Side-chain swaps in a nanobody against an HPr protein

The target is an HPr family phosphocarrier protein from Desulfosarcina: MSTRTITLQIVNALGLHARPAAQLAQLAGRAKGGVWIARGAEKINAGSLLDILTLGCMQGETITLSADDTADLDILEQMAGLVRSGFGEP

The starting nanobody, numbered sequentially rather than by an antibody scheme: QVQLQESGGGLVQPGGSLRLSCAASGSVSSIYATGWYRQVPGKERELVATIFDDDFTVFADSARGRFTISRGNAKNTVYLQMNNLKPEDTAVYYCWSLSRSNLRKVTWGQGTQVTVSS

The two are predicted to dock like this:
């Protein structure tokens, strides 16, 4: 069982489109270990912009963020903050 | 269908520059994003730079400040200008594109080798 997961709902109208996906991927790319985004049974590497875009997450959908390494908890919290704020979008 | 053709790779000394081209053909009107990944054998591929259909751009930390990405309107071509190249930039660079008509399907180019060596 992962020791560090955060479950969140997508709140911005356009969901994980271009800019939100890029913001998440850039932040996750700084991680020392694996950082993941899951929707249902689908789990992808959060450092991969293409994988985030292909998830196709829309407003109202639930995602789970996780990190393999406790050194990456700050990154995980920053990613959660972006999601909670709707990436600064309506 | 979209097809991608990379060019511009080669051998360059550290500190040098290269300009990669990614020419798209076929059903290009719905292209949403175009960008570059690079692959060092035995490592996970790394997203280098992306340009979206509204000209928003994203760069990996390793490329920020050294690389730029741009679009040529007339030819459906995306360019990656790589400056101040370092040995760690040595990789196969793959162009990719994503269409609005199917956000779950990525089109890949064949790859072009960049080697930075003295």
């Amino acid at each position: 069982m992962s020791t560090r997961t955060i479950t969140l709902q997508i709140v911005n109208a356009l969901g994980l489109h271009a800019r939100p996906a890029a913001q998440l991927a850039q932040l996750a790319g700084r991680a020392k270990g694996g950082v993941w985004i899951a929707r249902g049974a689908e789990k992808i590497n959060a450092g991969s912009l293409l994988d985030i875009l292909t998830l196709g997450c829309m407003q109202g959908e639930t995602i789970t963020l996780s990190a393999d390494d406790t050194a990456d908890l700050d990154i995980l919290e920053q990613m959660a903050g972006l999601v909670r704020s709707g990436f600064g979008e309506p | 269908q979209v097809q991608l053709q990379e060019s511009g790779g080669g051998l360059v000394q550290p500190g040098g520059s290269l300009r990669l081209s990614c020419a798209a053909s076929g059903s290009v009107s719905s292209i949403y994003a175009t960008g570059w990944y690079r692959q060092v054998p035995g490592k996970e591929r790394e997203l280098v730079a992306t340009i979206f259909d509204d000209d928003f751009t994203v760069f990996a930390d390793s490329a920020r400040g050294r690389f730029t990405i741009s679009r040529g309107n007339a030819k459906n071509t995306v360019y990656l200008q790589m400056n101040n190249l370092k040995p760690e930039d040595t990789a196969v660079y793959y162009c990719w594109s994503l269409s609005r008509s199917n956000l779950r399907k990525v089109t890949w180019g064949q790859g072009t080798q960049v080697t930075v060596s003295s």

All structures and binding outcomes here are computed predictions, not measurements.

Should F52→M be avoided? In the starting binder, F52 of CDR2 rests against target A18 and L49.

Prediction: Yes, binding drops. The variant has no reliable pose, so its contacts are unknown. A flexible methionine may cover this nonpolar patch less well than a flat ring.

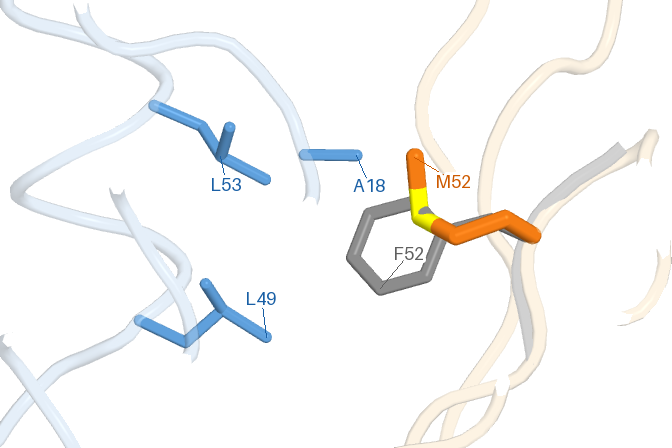
F52→M overlaid on the earlier pose, with the old side chain gray, the new one orange, and target A18, L49 and L53 blue. Dashes in these pictures mark polar contacts in a single prediction; the description keeps to bonds found in a majority of the models.

Does L98→F weaken or strengthen the binder's grip? L98, in CDR3, touches target L53.

Prediction: It weakens the grip. The binder can no longer be placed with confidence. Both side chains are hydrophobic, which suggests that the ring's size or shape is the trouble.

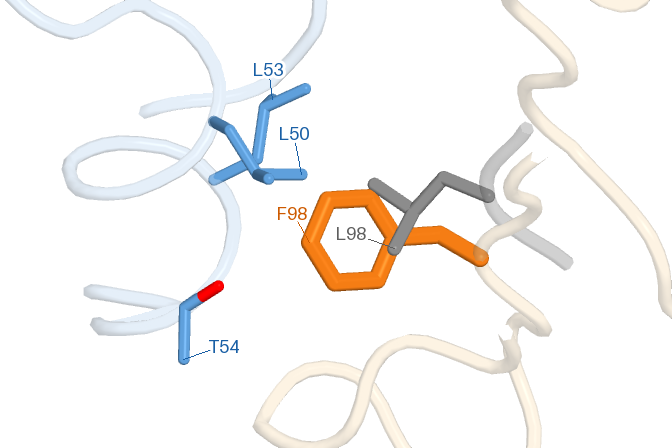
L98→F with target L50, L53 and T54.

Weaker or stronger: the binder with V58→N? V58, in CDR2, only grazes target A22.

Prediction: Weaker. No dependable pose emerges. Asparagine may bring a polar amide to a spot where it sheds water without finding a hydrogen-bond partner.

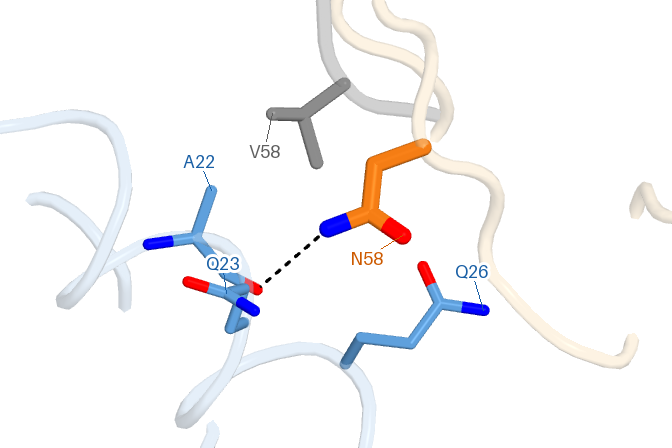
V58→N with target A22, Q23 and Q26.

Does V58→I, replacing the same valine beside target A22, make a better or a worse binder?

Prediction: Neither; it stays comparable. I58 reaches target A22, Q23 and Q26, and the backbone of binder F59 hydrogen-bonds to that Q26. Binder Y37 leaves target L50 to touch target L49 and bond to its backbone. The added contacts bring no clear benefit, and the starting design remains the running best.

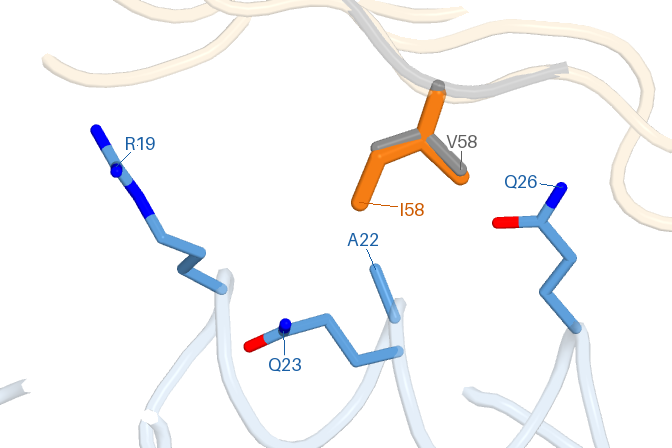
V58→I with target R19, A22, Q23 and Q26, the old binder overlaid on the new pose.

Is Y32→T a swap to avoid? Y32, in CDR1, lies against target A18 and hydrogen-bonds to its backbone.

Prediction: Yes, binding falls. The variant's placement is uncertain. Threonine keeps a hydroxyl, but is probably too short to put it where tyrosine does.

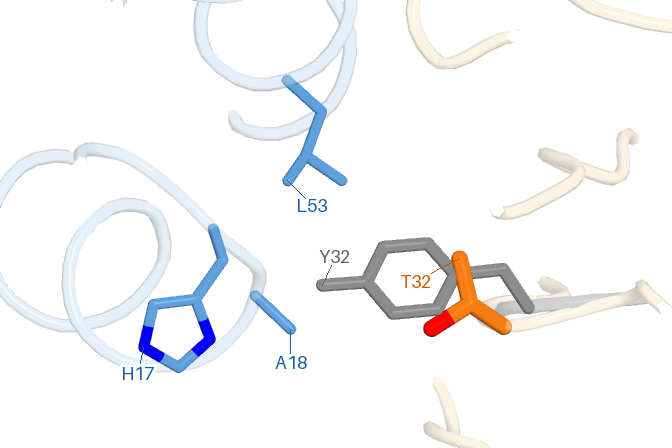
Y32→T with target H17, A18 and L53.

Does F56→T loosen or tighten the hold on the target? F56, in CDR2, leans on target R19.

Prediction: It loosens the hold. There is no trustworthy pose to inspect, but a small polar residue plausibly cannot replace the broad surface that a ring lays against arginine.

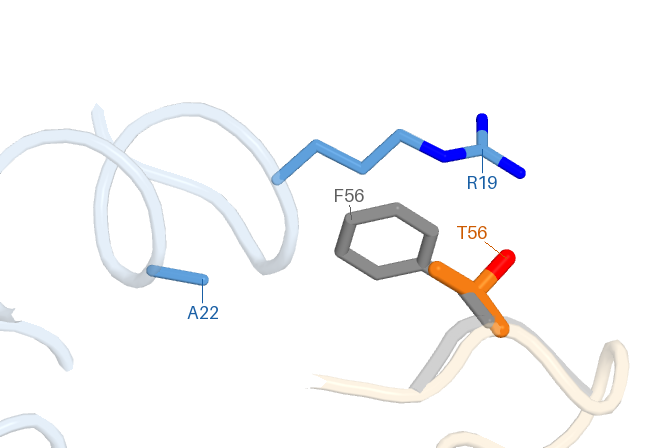
F56→T overlaid on the earlier pose, with target R19 and A22.

Weaker or stronger: the binder with T50→I? T50, in CDR2, sits against target L49.

Prediction: Neither. I50 only brushes target L49, so the extra hydrophobic bulk apparently finds no useful fit. The swap is not kept.

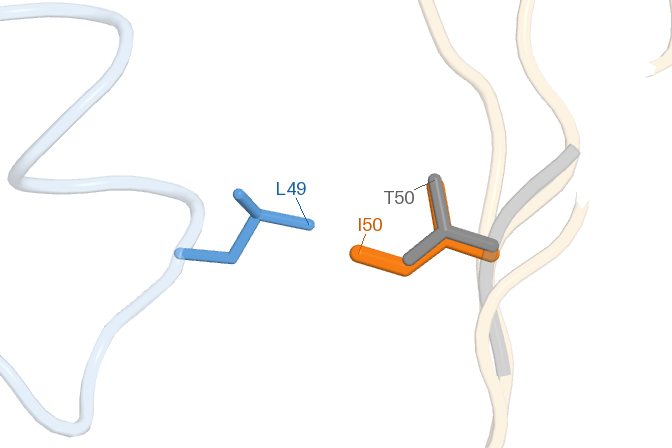
T50→I with target L49.

Is the binder better or worse with F56→M, which replaces the ring lying on target R19?

Prediction: Neither; binding is about the same. M56 touches target A18 and R19, and binder L98 picks up target T54. A long nonpolar chain seems able to stand in for the ring where threonine cannot. The running best is still the starting design.

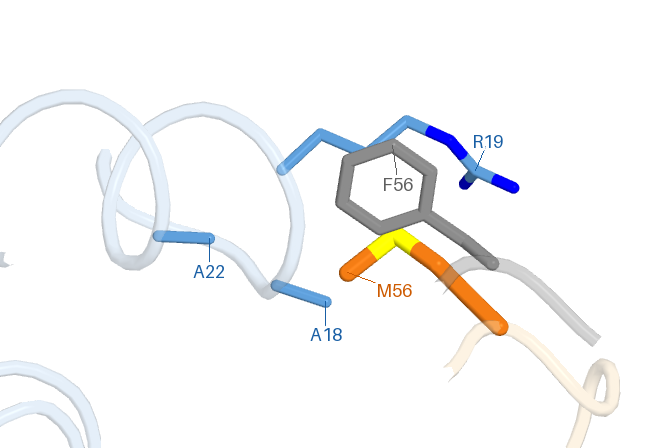
F56→M with target A18, R19 and A22.

Should W96→V be avoided? W96, in CDR3, presses against target L50.

Prediction: No, it boosts binding. V96 still touches target L50, while contact with target A18 passes from binder Y32 to binder F56. These small changes do not clearly explain the gain, though removing bulk may let the surfaces settle together. This variant becomes the running best.

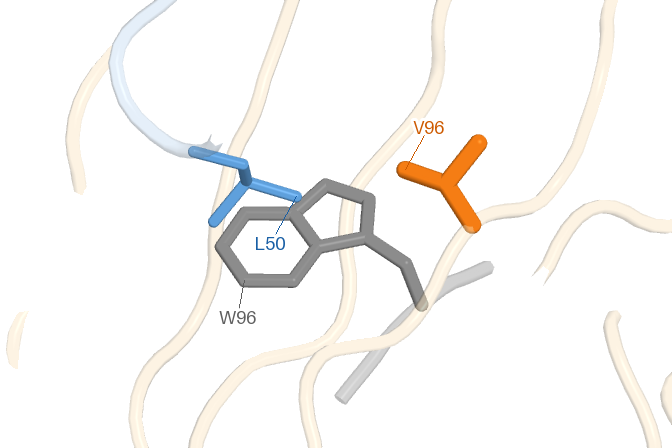
W96→V with target L50.

Does L98→Y weaken or strengthen the grip of this new running best? Binder L98 still meets target L53.

Prediction: It weakens the grip. Y98 reaches target A18, L49 and L53, but the binder shifts. Binder Y32 gains target A18 and a hydrogen bond to target H17, while binder F52 trades target L49 and L53 for R19, and binder Y37 loses its hydrogen bond to target S48. With phenylalanine also disfavored, position 98 seems too tight for a ring. Leucine stays.

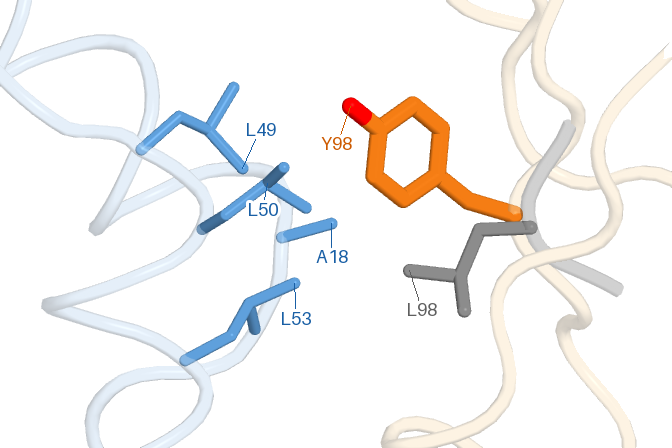
L98→Y with target A18, L49, L50 and L53, the old binder overlaid on the new pose.

Weaker or stronger: the binder with V106→M? V106, in CDR3, contacts target L50.

Prediction: Much stronger. M106 spans target L50 and T54. In the binder's framework, Y37 gains a hydrogen bond to target D51, and L47 gains target S48 and L50, although binder F56 lets go of target A18 and binder V96 of target L50. The longer, flexible side chain probably fills space along the target helix that valine cannot reach. The swap joins W96→V in the running best.

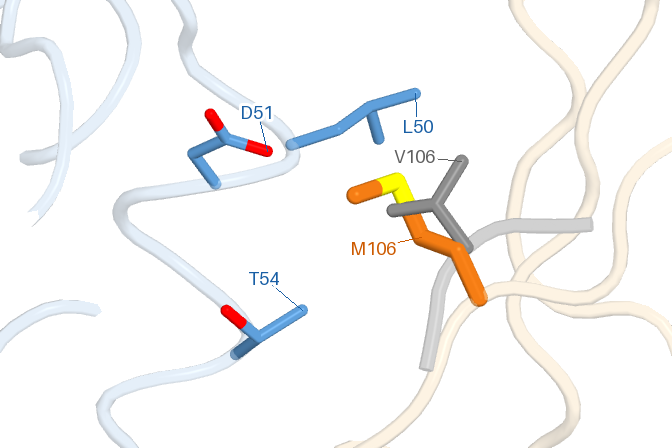
V106→M with target L50, D51 and T54.

Does F56→W turn this into a better or a worse binder? At this stage binder F56 rests on target R19.

Prediction: A better binder. W56 lies over target A18 and A22 instead. Small alanines leave a shallow nonpolar surface on a helix, which a broad indole probably covers well. That fits the trend from threonine through methionine, and the swap is carried forward.

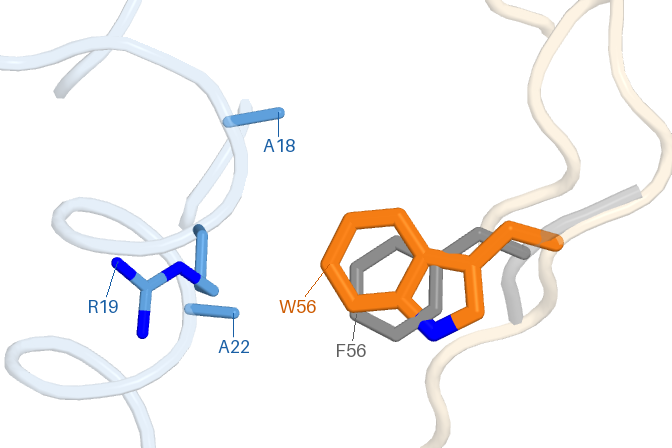
F56→W with target A18, R19 and A22.

Should F52→Y be avoided? In the running best, F52 nestles among target A18, L49 and L53.

Prediction: Yes, binding drops sharply. No convincing pose is found. The only addition is a hydroxyl, which likely has neither room nor a polar partner among these side chains.

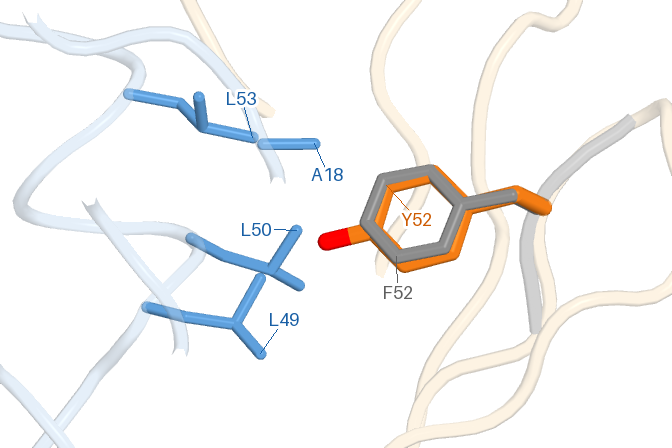
F52→Y overlaid on the earlier pose, with target A18, L49, L50 and L53.

Does G35→F loosen or tighten the binder's hold? G35, in CDR1, makes only glancing contact with target L50.

Prediction: It loosens the hold greatly. The complex cannot be modelled with confidence. Having no side chain, glycine may leave room for target L50 that a phenyl ring would take away.

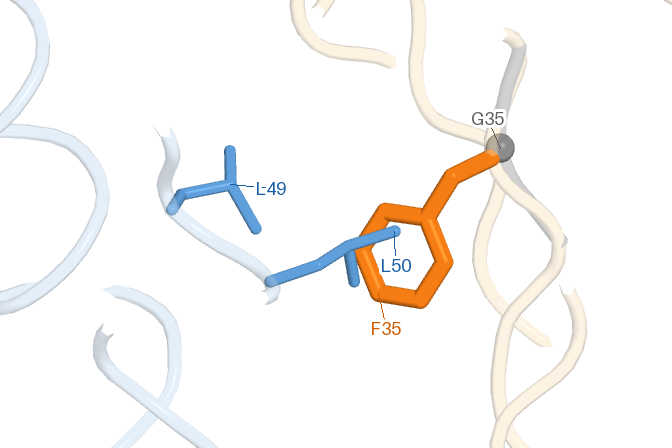
G35→F overlaid on the earlier pose, with target L49 and L50.

Weaker or stronger: the binder with R104→P? R104, in CDR3, forms a salt bridge with target E42, hydrogen-bonds to the backbone of target T54 and L55, and lies against that leucine. It also sits near the like charge of target R39.

Prediction: Weaker. P104 merely skims target L53 and T54. Losing the salt bridge and hydrogen bonds probably outweighs any relief from repulsion, and proline may also constrain the loop. Arginine stays.

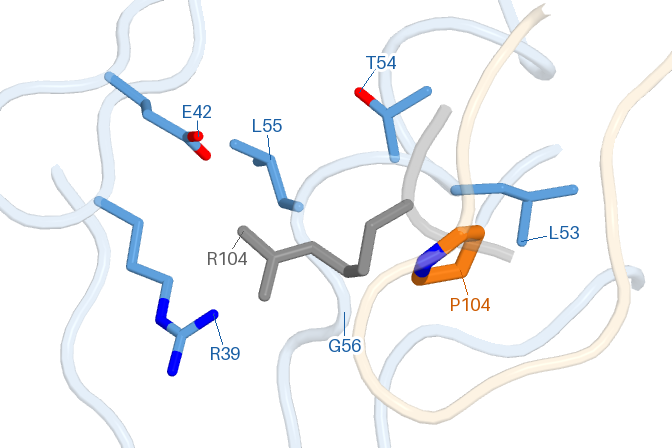
R104→P with target R39, E42, L53, T54, L55 and G56.

Does T50→I make a better or a worse binder on the present running best? Binder T50 now rests against target L50.

Prediction: A far worse binder. I50 hardly reaches target L49, and the pose moves. Binder F52 gains target R19 and A22, and binder D54 forms a salt bridge with that arginine, but binder Y37 loses its packing on target S48 and its hydrogen bonds to target S48 and D51. The same swap is neutral in the starting design, so the remodelled interface may have less room for it.

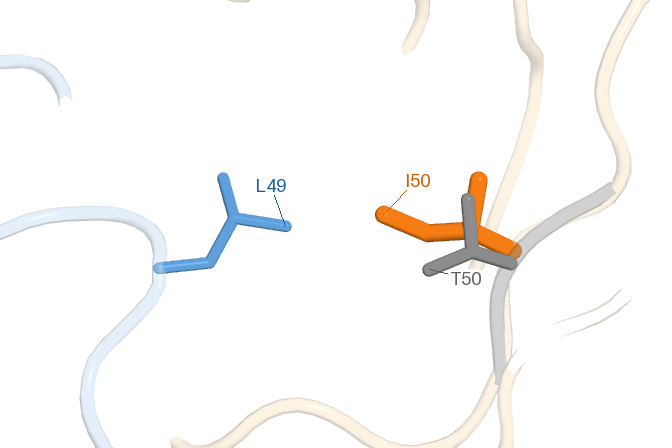
T50→I with target L49, the old binder overlaid on the new pose.

The best design overall carries F56→W + W96→V + V106→M. It has a confidently modelled interface and is predicted to bind far better than the start.

Its sequence: QVQLQESGGGLVQPGGSLRLSCAASGSVSSIYATGWYRQVPGKERELVATIFDDDWTVFADSARGRFTISRGNAKNTVYLQMNNLKPEDTAVYYCVSLSRSNLRKMTWGQGTQVTVSS

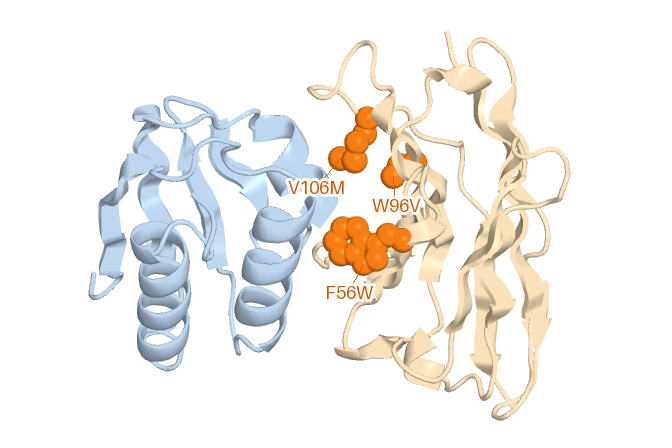
The final complex, with the target pale blue, the binder pale orange, and the side chains from F56→W + W96→V + V106→M as orange spheres.

The predictions favor a binder that wraps target L49, L50 and L53 in well-fitted, mostly nonpolar side chains. Binder L47, T50, F52, V58, L98 and M106 do this work. Among the residues tried, the preferences are phenylalanine at 52, leucine at 98, valine over tryptophan at 96 and, with the largest predicted gain, methionine at 106. Binder position 56 favors a large hydrophobic side chain, best of all tryptophan over target A18 and A22, while 58 accepts valine or isoleucine in the starting design.

Around this core, the predictions favor keeping the polar anchors: binder Y37 bonded to target S48 and D51, and binder R104 paired with target E42 and the backbone of target T54 and L55. The case for Y37 is indirect, since it is never swapped itself.

The swaps to avoid in the binder are rings at 35 or 98, methionine or tyrosine at 52, threonine at 32 or 56, asparagine at 58, proline at 104, and isoleucine at 50 in the final interface. New contacts are not enough: both variants that gain them by shifting the pose also lose the bond from binder Y37 to target S48, and both are predicted to bind more weakly.